Researcher: An aspartate sits among tyrosines and basic side chains at this site on the target, a PD-(D/E)XK nuclease family protein from Bacillota.

The target sequence is: MDINKMKALPYDELRALYRNFLHSQNISKATINTAYVDTFYLWRKGSKELFWNAVTATDFENEAKNALIKTLSENSTGNVSSLVNGYLSHLRRFRLFLASDGTAEPSVLN

The starting minibinder, our first parent sequence, is: MSEEEEIEEIRRELEEILKEAESASKGEKERLLDEIADMTFDYGAKSPRKRKVFYKAFSKLLDMIEEAERRQ

A model of the two together, with the target as the first chain:
Amino acid sequence: MDINKMKALPYDELRALYRNFLHSQNISKATINTAYVDTFYLWRKGSKELFWNAVTATDFENEAKNALIKTLSENSTGNVSSLVNGYLSHLRRFRLFLASDGTAEPSVLN
Amino acid sequence: MSEEEEIEEIRRELEEILKEAESASKGEKERLLDEIADMTFDYGAKSPRKRKVFYKAFSKLLDMIEEAERRQ
């Protein structure tokens, strides 16, 4: 499914497709469950646009990290740096899902 | 309020959500799942213990959703 079709999916449909991908990975059920909820943090606490801009950014590591820092800072008054790394790792796995579906060019993940 | 008291209140609230979910439609189960996710984000930001409680409840509800899908 191409990236534009994937961006058009309703949240529940996209999340269901991602859950199927997670079950195909060699990861524990506990990890699948945490990834299923945490991957969509930017969508839930920000917006659909913020989520997609982050996961498809050319400079993913910096742009996604900055989006997470901003969103967490707006929803927390404490030190959020450890949470940023965890959420970023979940988004990194979501990018593998995009590549595995054949909708993204391999260079998107490079 | 102490962290222990907060965790116990969270546990009670999650038990109510899970009980409601047992008889809920698949769509309502998914709405309740999102509610638990939002609670995780709001309350679990600074507490590993709270995050663990939320993830456990989330896992139980996700199991219900997957079971409902298999029955379709």

Modeller: Its second and third helices face the site. The structures and binding effects, however plausible, are computed rather than measured.

Researcher: Evaluate swapping binder phenylalanine 41 to alanine, leucine 62 to isoleucine and glutamate 66 to phenylalanine: better, worse or equivalent?

Modeller: A worse binder, as predicted by the modelling. Phe41 nestles against target Asp38, Tyr41, Arg44, Lys45 and Tyr87; alanine reaches only Tyr41. Ile62 keeps leucine's partners, while Phe66 trades a hydrogen bond for packing. No single swap can be blamed.

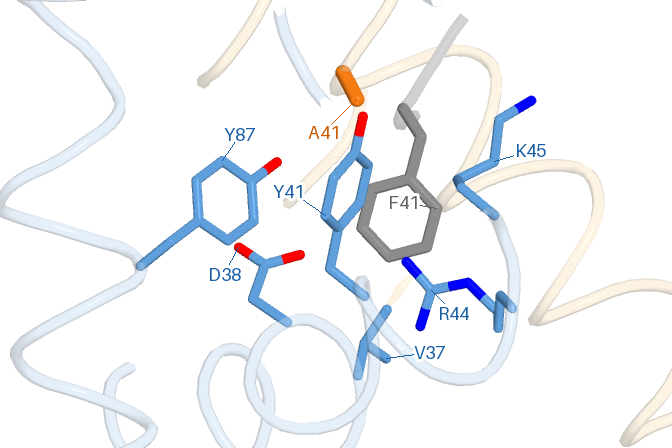
Phenylalanine 41 (gray) to alanine (orange), with target residues including Tyr41 and Tyr87 in blue. Dashes in these pictures mark polar contacts in a single prediction; a bond that most other predictions lack is treated as absent in the text.

Researcher: After aspartate 63 to glutamine, does the binder attach better?

Modeller: No, it is predicted to attach less well. Neutral glutamine loses the salt bridge to target Lys29, suggesting that the charge matters.

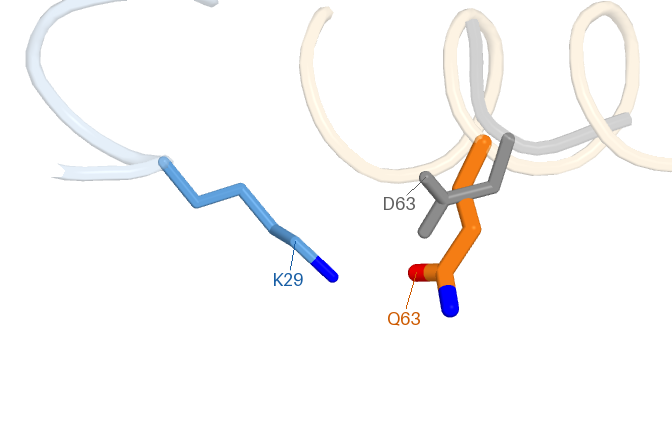
Aspartate 63 to glutamine, beside target Lys29.

Researcher: For arginine 11 to glutamate, which way does binding move?

Modeller: Neither way, in the prediction. On the first helix, neither side chain makes lasting contact with the target.

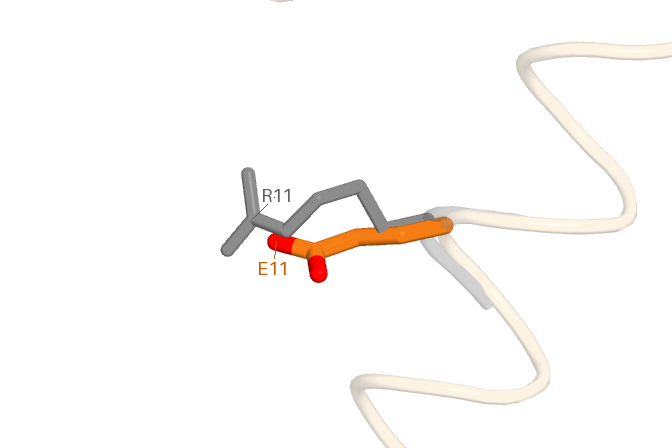
Arginine 11 to glutamate, with no target residue nearby.

Researcher: What happens with phenylalanine 41 to arginine and glutamate 66 to alanine?

Modeller: Predicted binding gets far weaker. No reliable pose emerges, so contacts cannot explain it, though target Arg44 and Lys45 might repel the arginine.

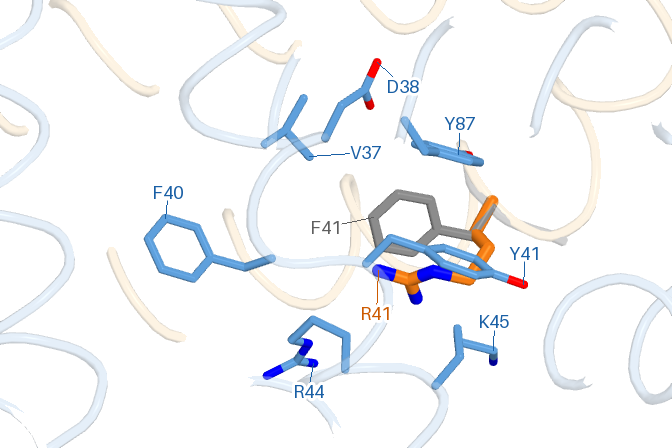
Phenylalanine 41 to arginine, overlaid on the earlier pose near target Arg44 and Lys45.

Researcher: Evaluate glutamate 30 to aspartate, phenylalanine 41 to methionine and phenylalanine 58 to tyrosine.

Modeller: A worse binder in the model. Asp30 gains a hydrogen bond to target Tyr36, but Met41 only grazes the target, and Tyr58 loosens against target Val37. Lost packing is a plausible cause.

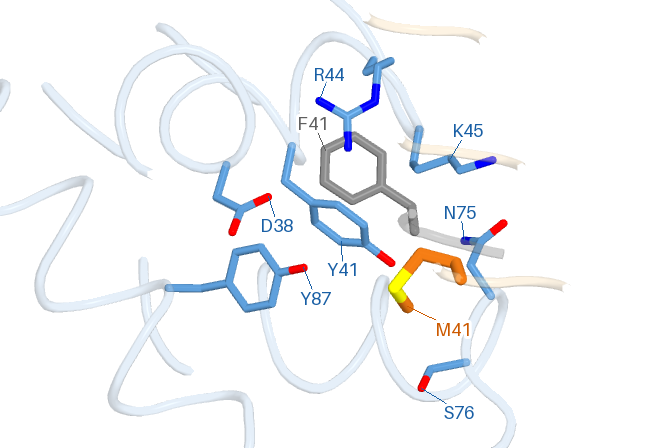
Phenylalanine 41 to methionine, near target Tyr41, Ser76 and Tyr87.

Researcher: Does it attach better after leucine 62 to phenylalanine and glutamate 69 to glutamine?

Modeller: No, modelled attachment is weaker. On the third helix, Phe62 adds packing against target Arg19, while Gln69 gives up the salt bridge to it. The added bulk may not repay the lost charge pair.

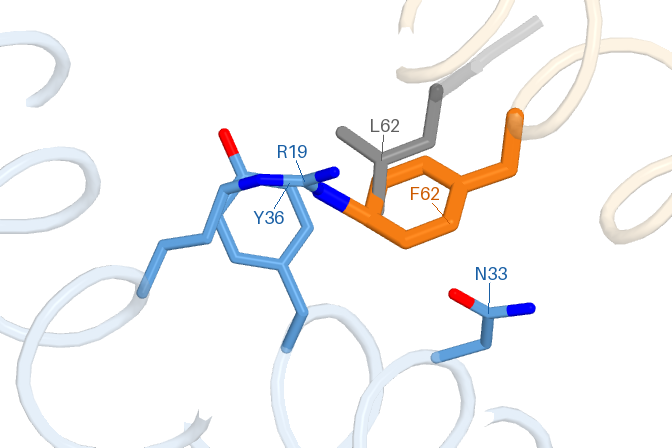
Leucine 62 to phenylalanine, beside target Arg19, Asn33 and Tyr36.

Researcher: Give the direction for glutamate 30 to arginine, aspartate 42 to tyrosine and isoleucine 65 to aspartate.

Modeller: Downward: predicted binding deteriorates. Tyr42 loses the salt bridge to target Lys45, and the binder sits differently, with Arg30 and Asp65 both by target Arg92. The altered charge pattern may drive that move.

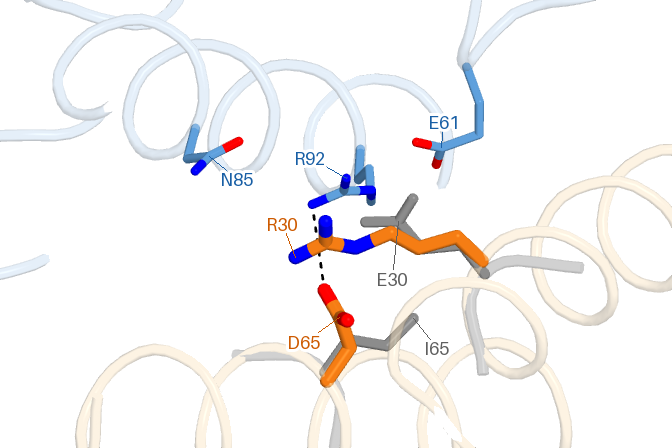
Glutamate 30 to arginine and isoleucine 65 to aspartate near target Glu61 and Arg92, with the old binder overlaid on the new pose.

Researcher: What happens with phenylalanine 41 to asparagine?

Modeller: Computed binding gets weaker. Asparagine touches target Tyr41 and hydrogen-bonds to target Tyr87, apparently too little to replace the ring's broad packing.

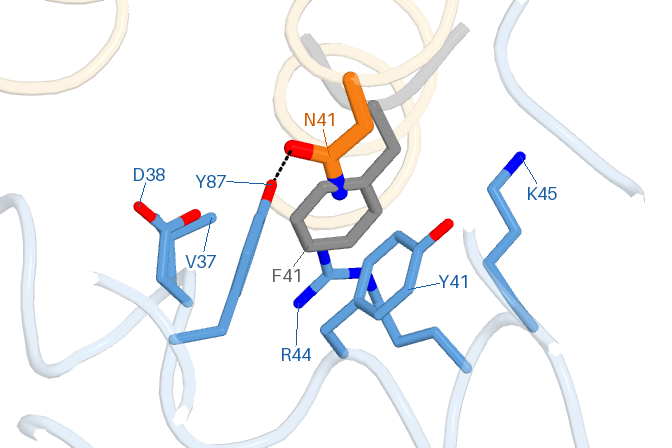
Phenylalanine 41 to asparagine, near target Tyr41 and Tyr87.

Researcher: Evaluate alanine 45 to proline with tyrosine 55 to histidine.

Modeller: A better binder, by prediction, and the new parent sequence. In the loop, alanine only brushes target Leu83, whereas proline rests against it and target Ser76, perhaps also stiffening the turn. Binder Arg51 now reaches Leu83 too. His55 sheds tyrosine's packing but keeps the hydrogen bond to target Asp38.

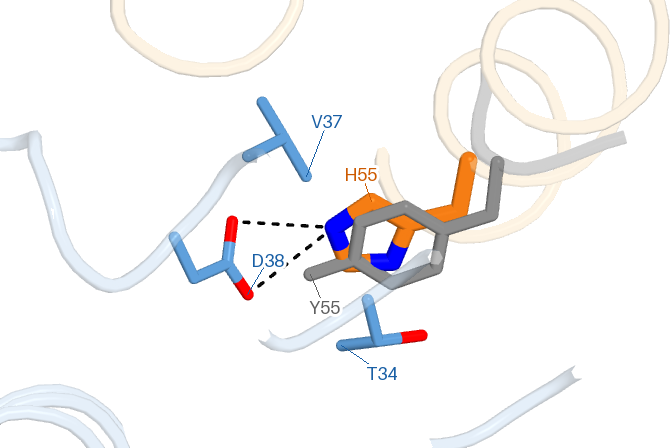
Tyrosine 55 to histidine, beside target Thr34, Val37 and Asp38.

Researcher: Does it attach better after glutamate 66 to arginine?

Modeller: No, it is predicted to attach far less well. In this parent, Glu66 pairs with target Lys29 and touches target Arg19. Arginine keeps the hydrogen bond to target His23 but loses both those contacts, and the pose shifts. Positive charge probably suits this basic patch poorly.

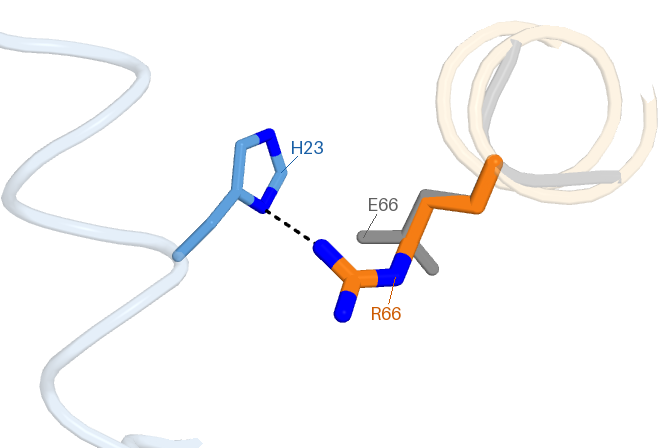
Glutamate 66 to arginine beside target His23, with the old binder overlaid on the new pose.

Researcher: Which direction for phenylalanine 41 to asparagine, arginine 51 to asparagine and glutamate 69 to serine?

Modeller: Sharply downward in the prediction. Asn41 exchanges most of the ring's packing for hydrogen bonds, Asn51 leaves target Leu83, and Ser69 loses the salt bridge to target Arg19. These losses may add up.

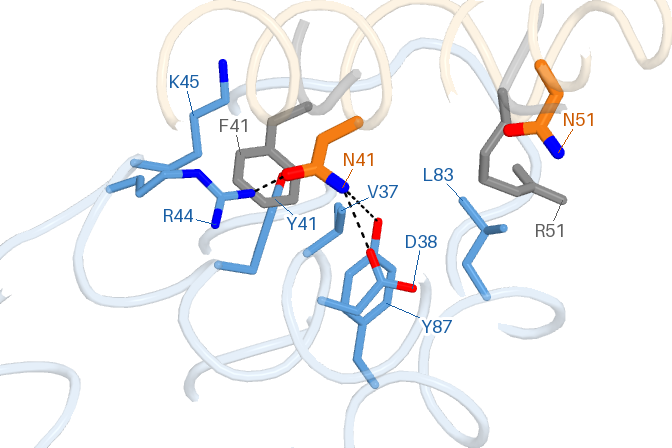
Phenylalanine 41 and arginine 51 each to asparagine, near target Tyr41, Leu83 and Tyr87.

Researcher: What happens with histidine 55 to tyrosine and phenylalanine 58 to tyrosine?

Modeller: Nothing really; predicted binding is roughly unchanged, so the parent stays. Tyr55 adds packing against target Thr34 and Asp38, while Tyr58 holds target Val37 but loses target Tyr36.

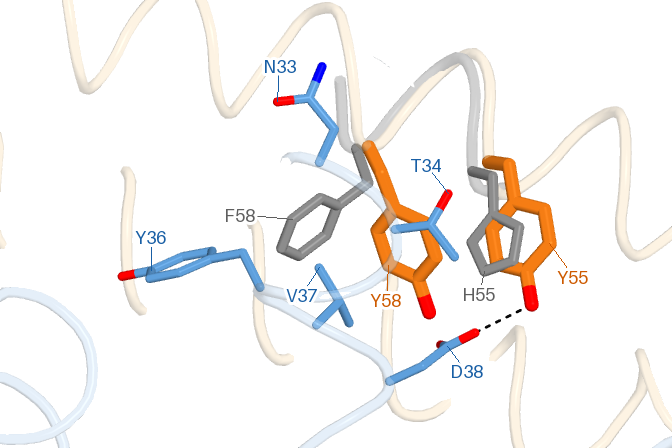
Histidine 55 and phenylalanine 58 each to tyrosine, near target Thr34, Val37 and Asp38.

Researcher: Evaluate histidine 55 to tyrosine alone.

Modeller: A worse binder in the model. Tyrosine keeps the hydrogen bond and packs more widely, so its own contacts don't explain this, although binder Arg51 loses target Leu83. By comparison, Tyr58 seems to compensate in the previous variant.

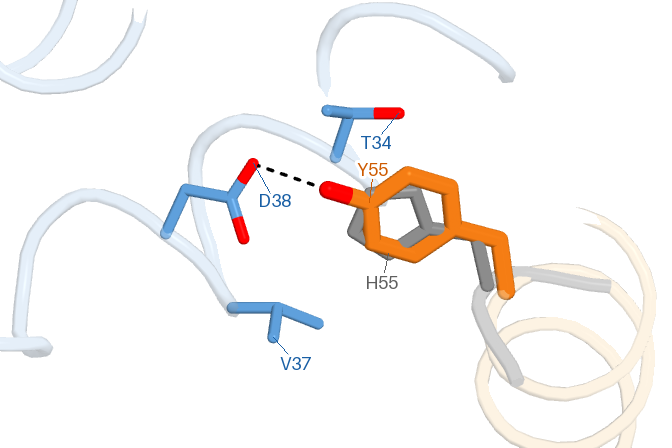
Histidine 55 to tyrosine, beside target Thr34, Val37 and Asp38.

Researcher: Does it attach better after histidine 55 to tyrosine, phenylalanine 58 to tyrosine and serine 59 to glycine?

Modeller: Yes, it is predicted to attach better, and this becomes the parent sequence. Glycine surrenders serine's hydrogen bond to target Asn33, but both tyrosines now hydrogen-bond to target Asp38 and lean on target Thr34. The two tyrosines alone change little, so glycine makes the difference here, perhaps by giving Tyr58 room to settle.

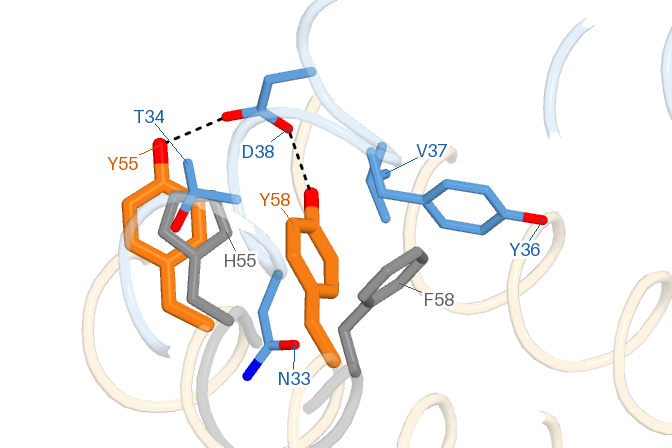
Histidine 55 and phenylalanine 58 each to tyrosine, near target Asn33, Thr34 and Asp38.

Researcher: Which direction for lysine 46 to glycine?

Modeller: Upward: predicted binding improves, and the swap joins the parent sequence. Lysine merely skims target Thr77, and glycine target Asn79, so contacts explain little. Glycine may ease the loop's turn after Pro45.

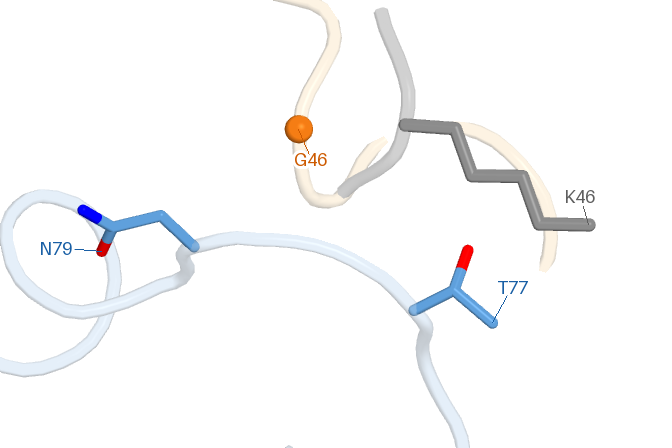
Lysine 46 to glycine, near target Thr77 and Asn79.

Researcher: What happens with alanine 37 to valine and aspartate 63 to glutamine?

Modeller: Modelled binding gets far weaker. Gln63 again loses target Lys29. The new valine presses on target Val37, while binder Leu33 loses target Tyr36 and Val37. Crowding may compound the lost salt bridge, though no variant isolates the valine.

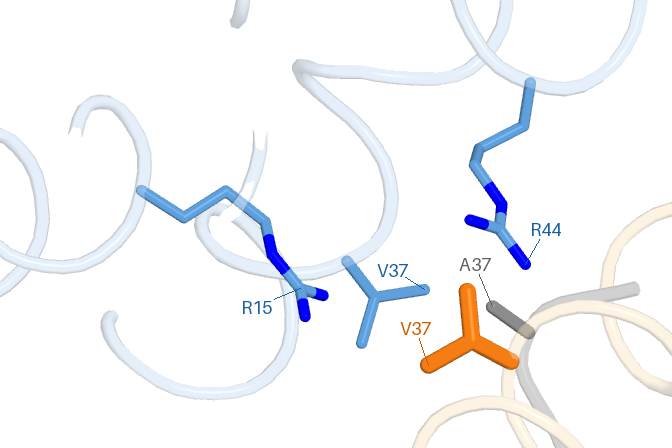
Alanine 37 to valine, near target Arg15, Val37 and Arg44.

Researcher: Evaluate phenylalanine 41 to glutamate.

Modeller: A worse binder, by prediction. Glutamate forms salt bridges with target Arg44 and Lys45, but binder Asp34 and Asp42 lose theirs to those residues. It also sits near the like-charged target Asp38 and forfeits most of the ring's packing, probably a poor trade.

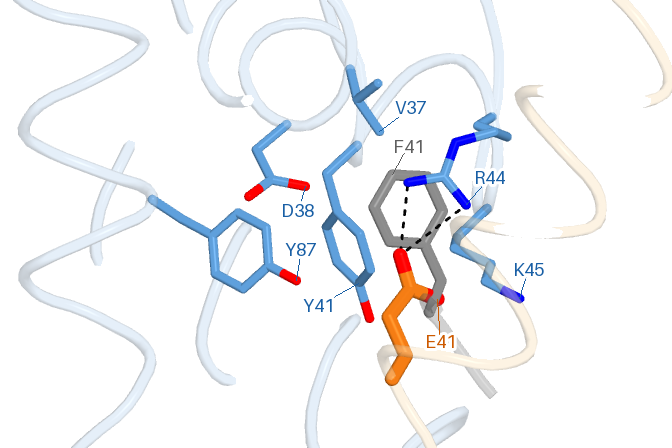
Phenylalanine 41 to glutamate, near target Asp38, Arg44 and Lys45.

Researcher: Does it attach better after phenylalanine 41 to valine?

Modeller: No, predicted attachment is far weaker. Of the ring's partners, valine keeps only target Tyr41, meeting target Leu72, Asn75 and Ser76 instead. Binder Tyr55 also loses its hydrogen bond. Being hydrophobic seems insufficient without the ring's size and shape.

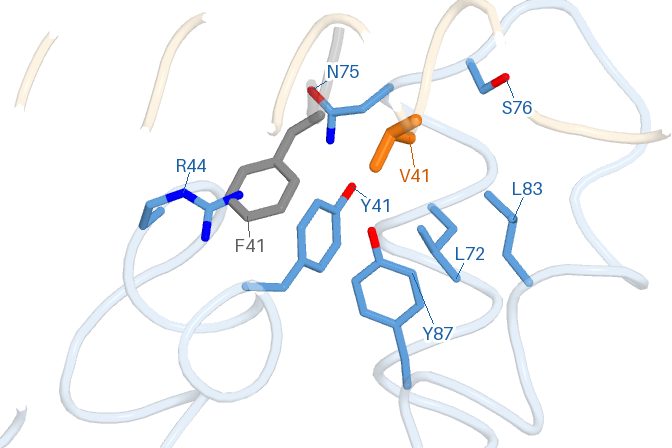
Phenylalanine 41 to valine, near target Tyr41, Leu72 and Ser76.

Researcher: Which design is best overall?

Modeller: The one carrying Pro45, Gly46, Tyr58 and Gly59, with Tyr55 restored. It is predicted to bind far better than the start.

Its sequence is: MSEEEEIEEIRRELEEILKEAESASKGEKERLLDEIADMTFDYGPGSPRKRKVFYKAYGKLLDMIEEAERRQ

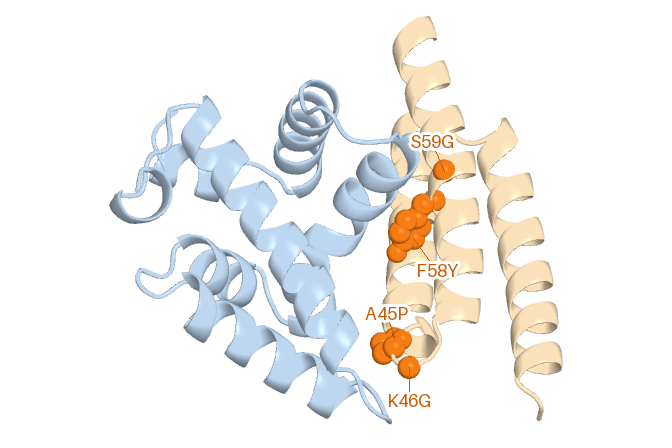
The final complex, with the target pale blue, the binder pale orange and side chains that differ from the start as orange spheres.

Researcher: What does this target want from a binder?

Modeller: The predictions favor phenylalanine at binder position 41, spanning target Val37, Asp38, Tyr41, Arg44, Lys45 and Tyr87. They favor tyrosines at 55 and 58 sharing target Asp38, provided glycine sits at 59, and a proline-glycine loop at 45 and 46 near target Leu83. Binder Leu33 and Leu62 supply nonpolar packing against target Tyr36.

Around that core, they favor acids facing the target's basic residues: binder Glu30 and Asp34 with Arg15, binder Asp34 and Asp38 with Arg44, binder Asp42 with Lys45, binder Asp63 and Glu66 with Lys29, and binder Glu69 with Arg19. They argue against replacing Phe41, neutralizing Asp63, making position 66 positive and, less certainly, enlarging Ala37.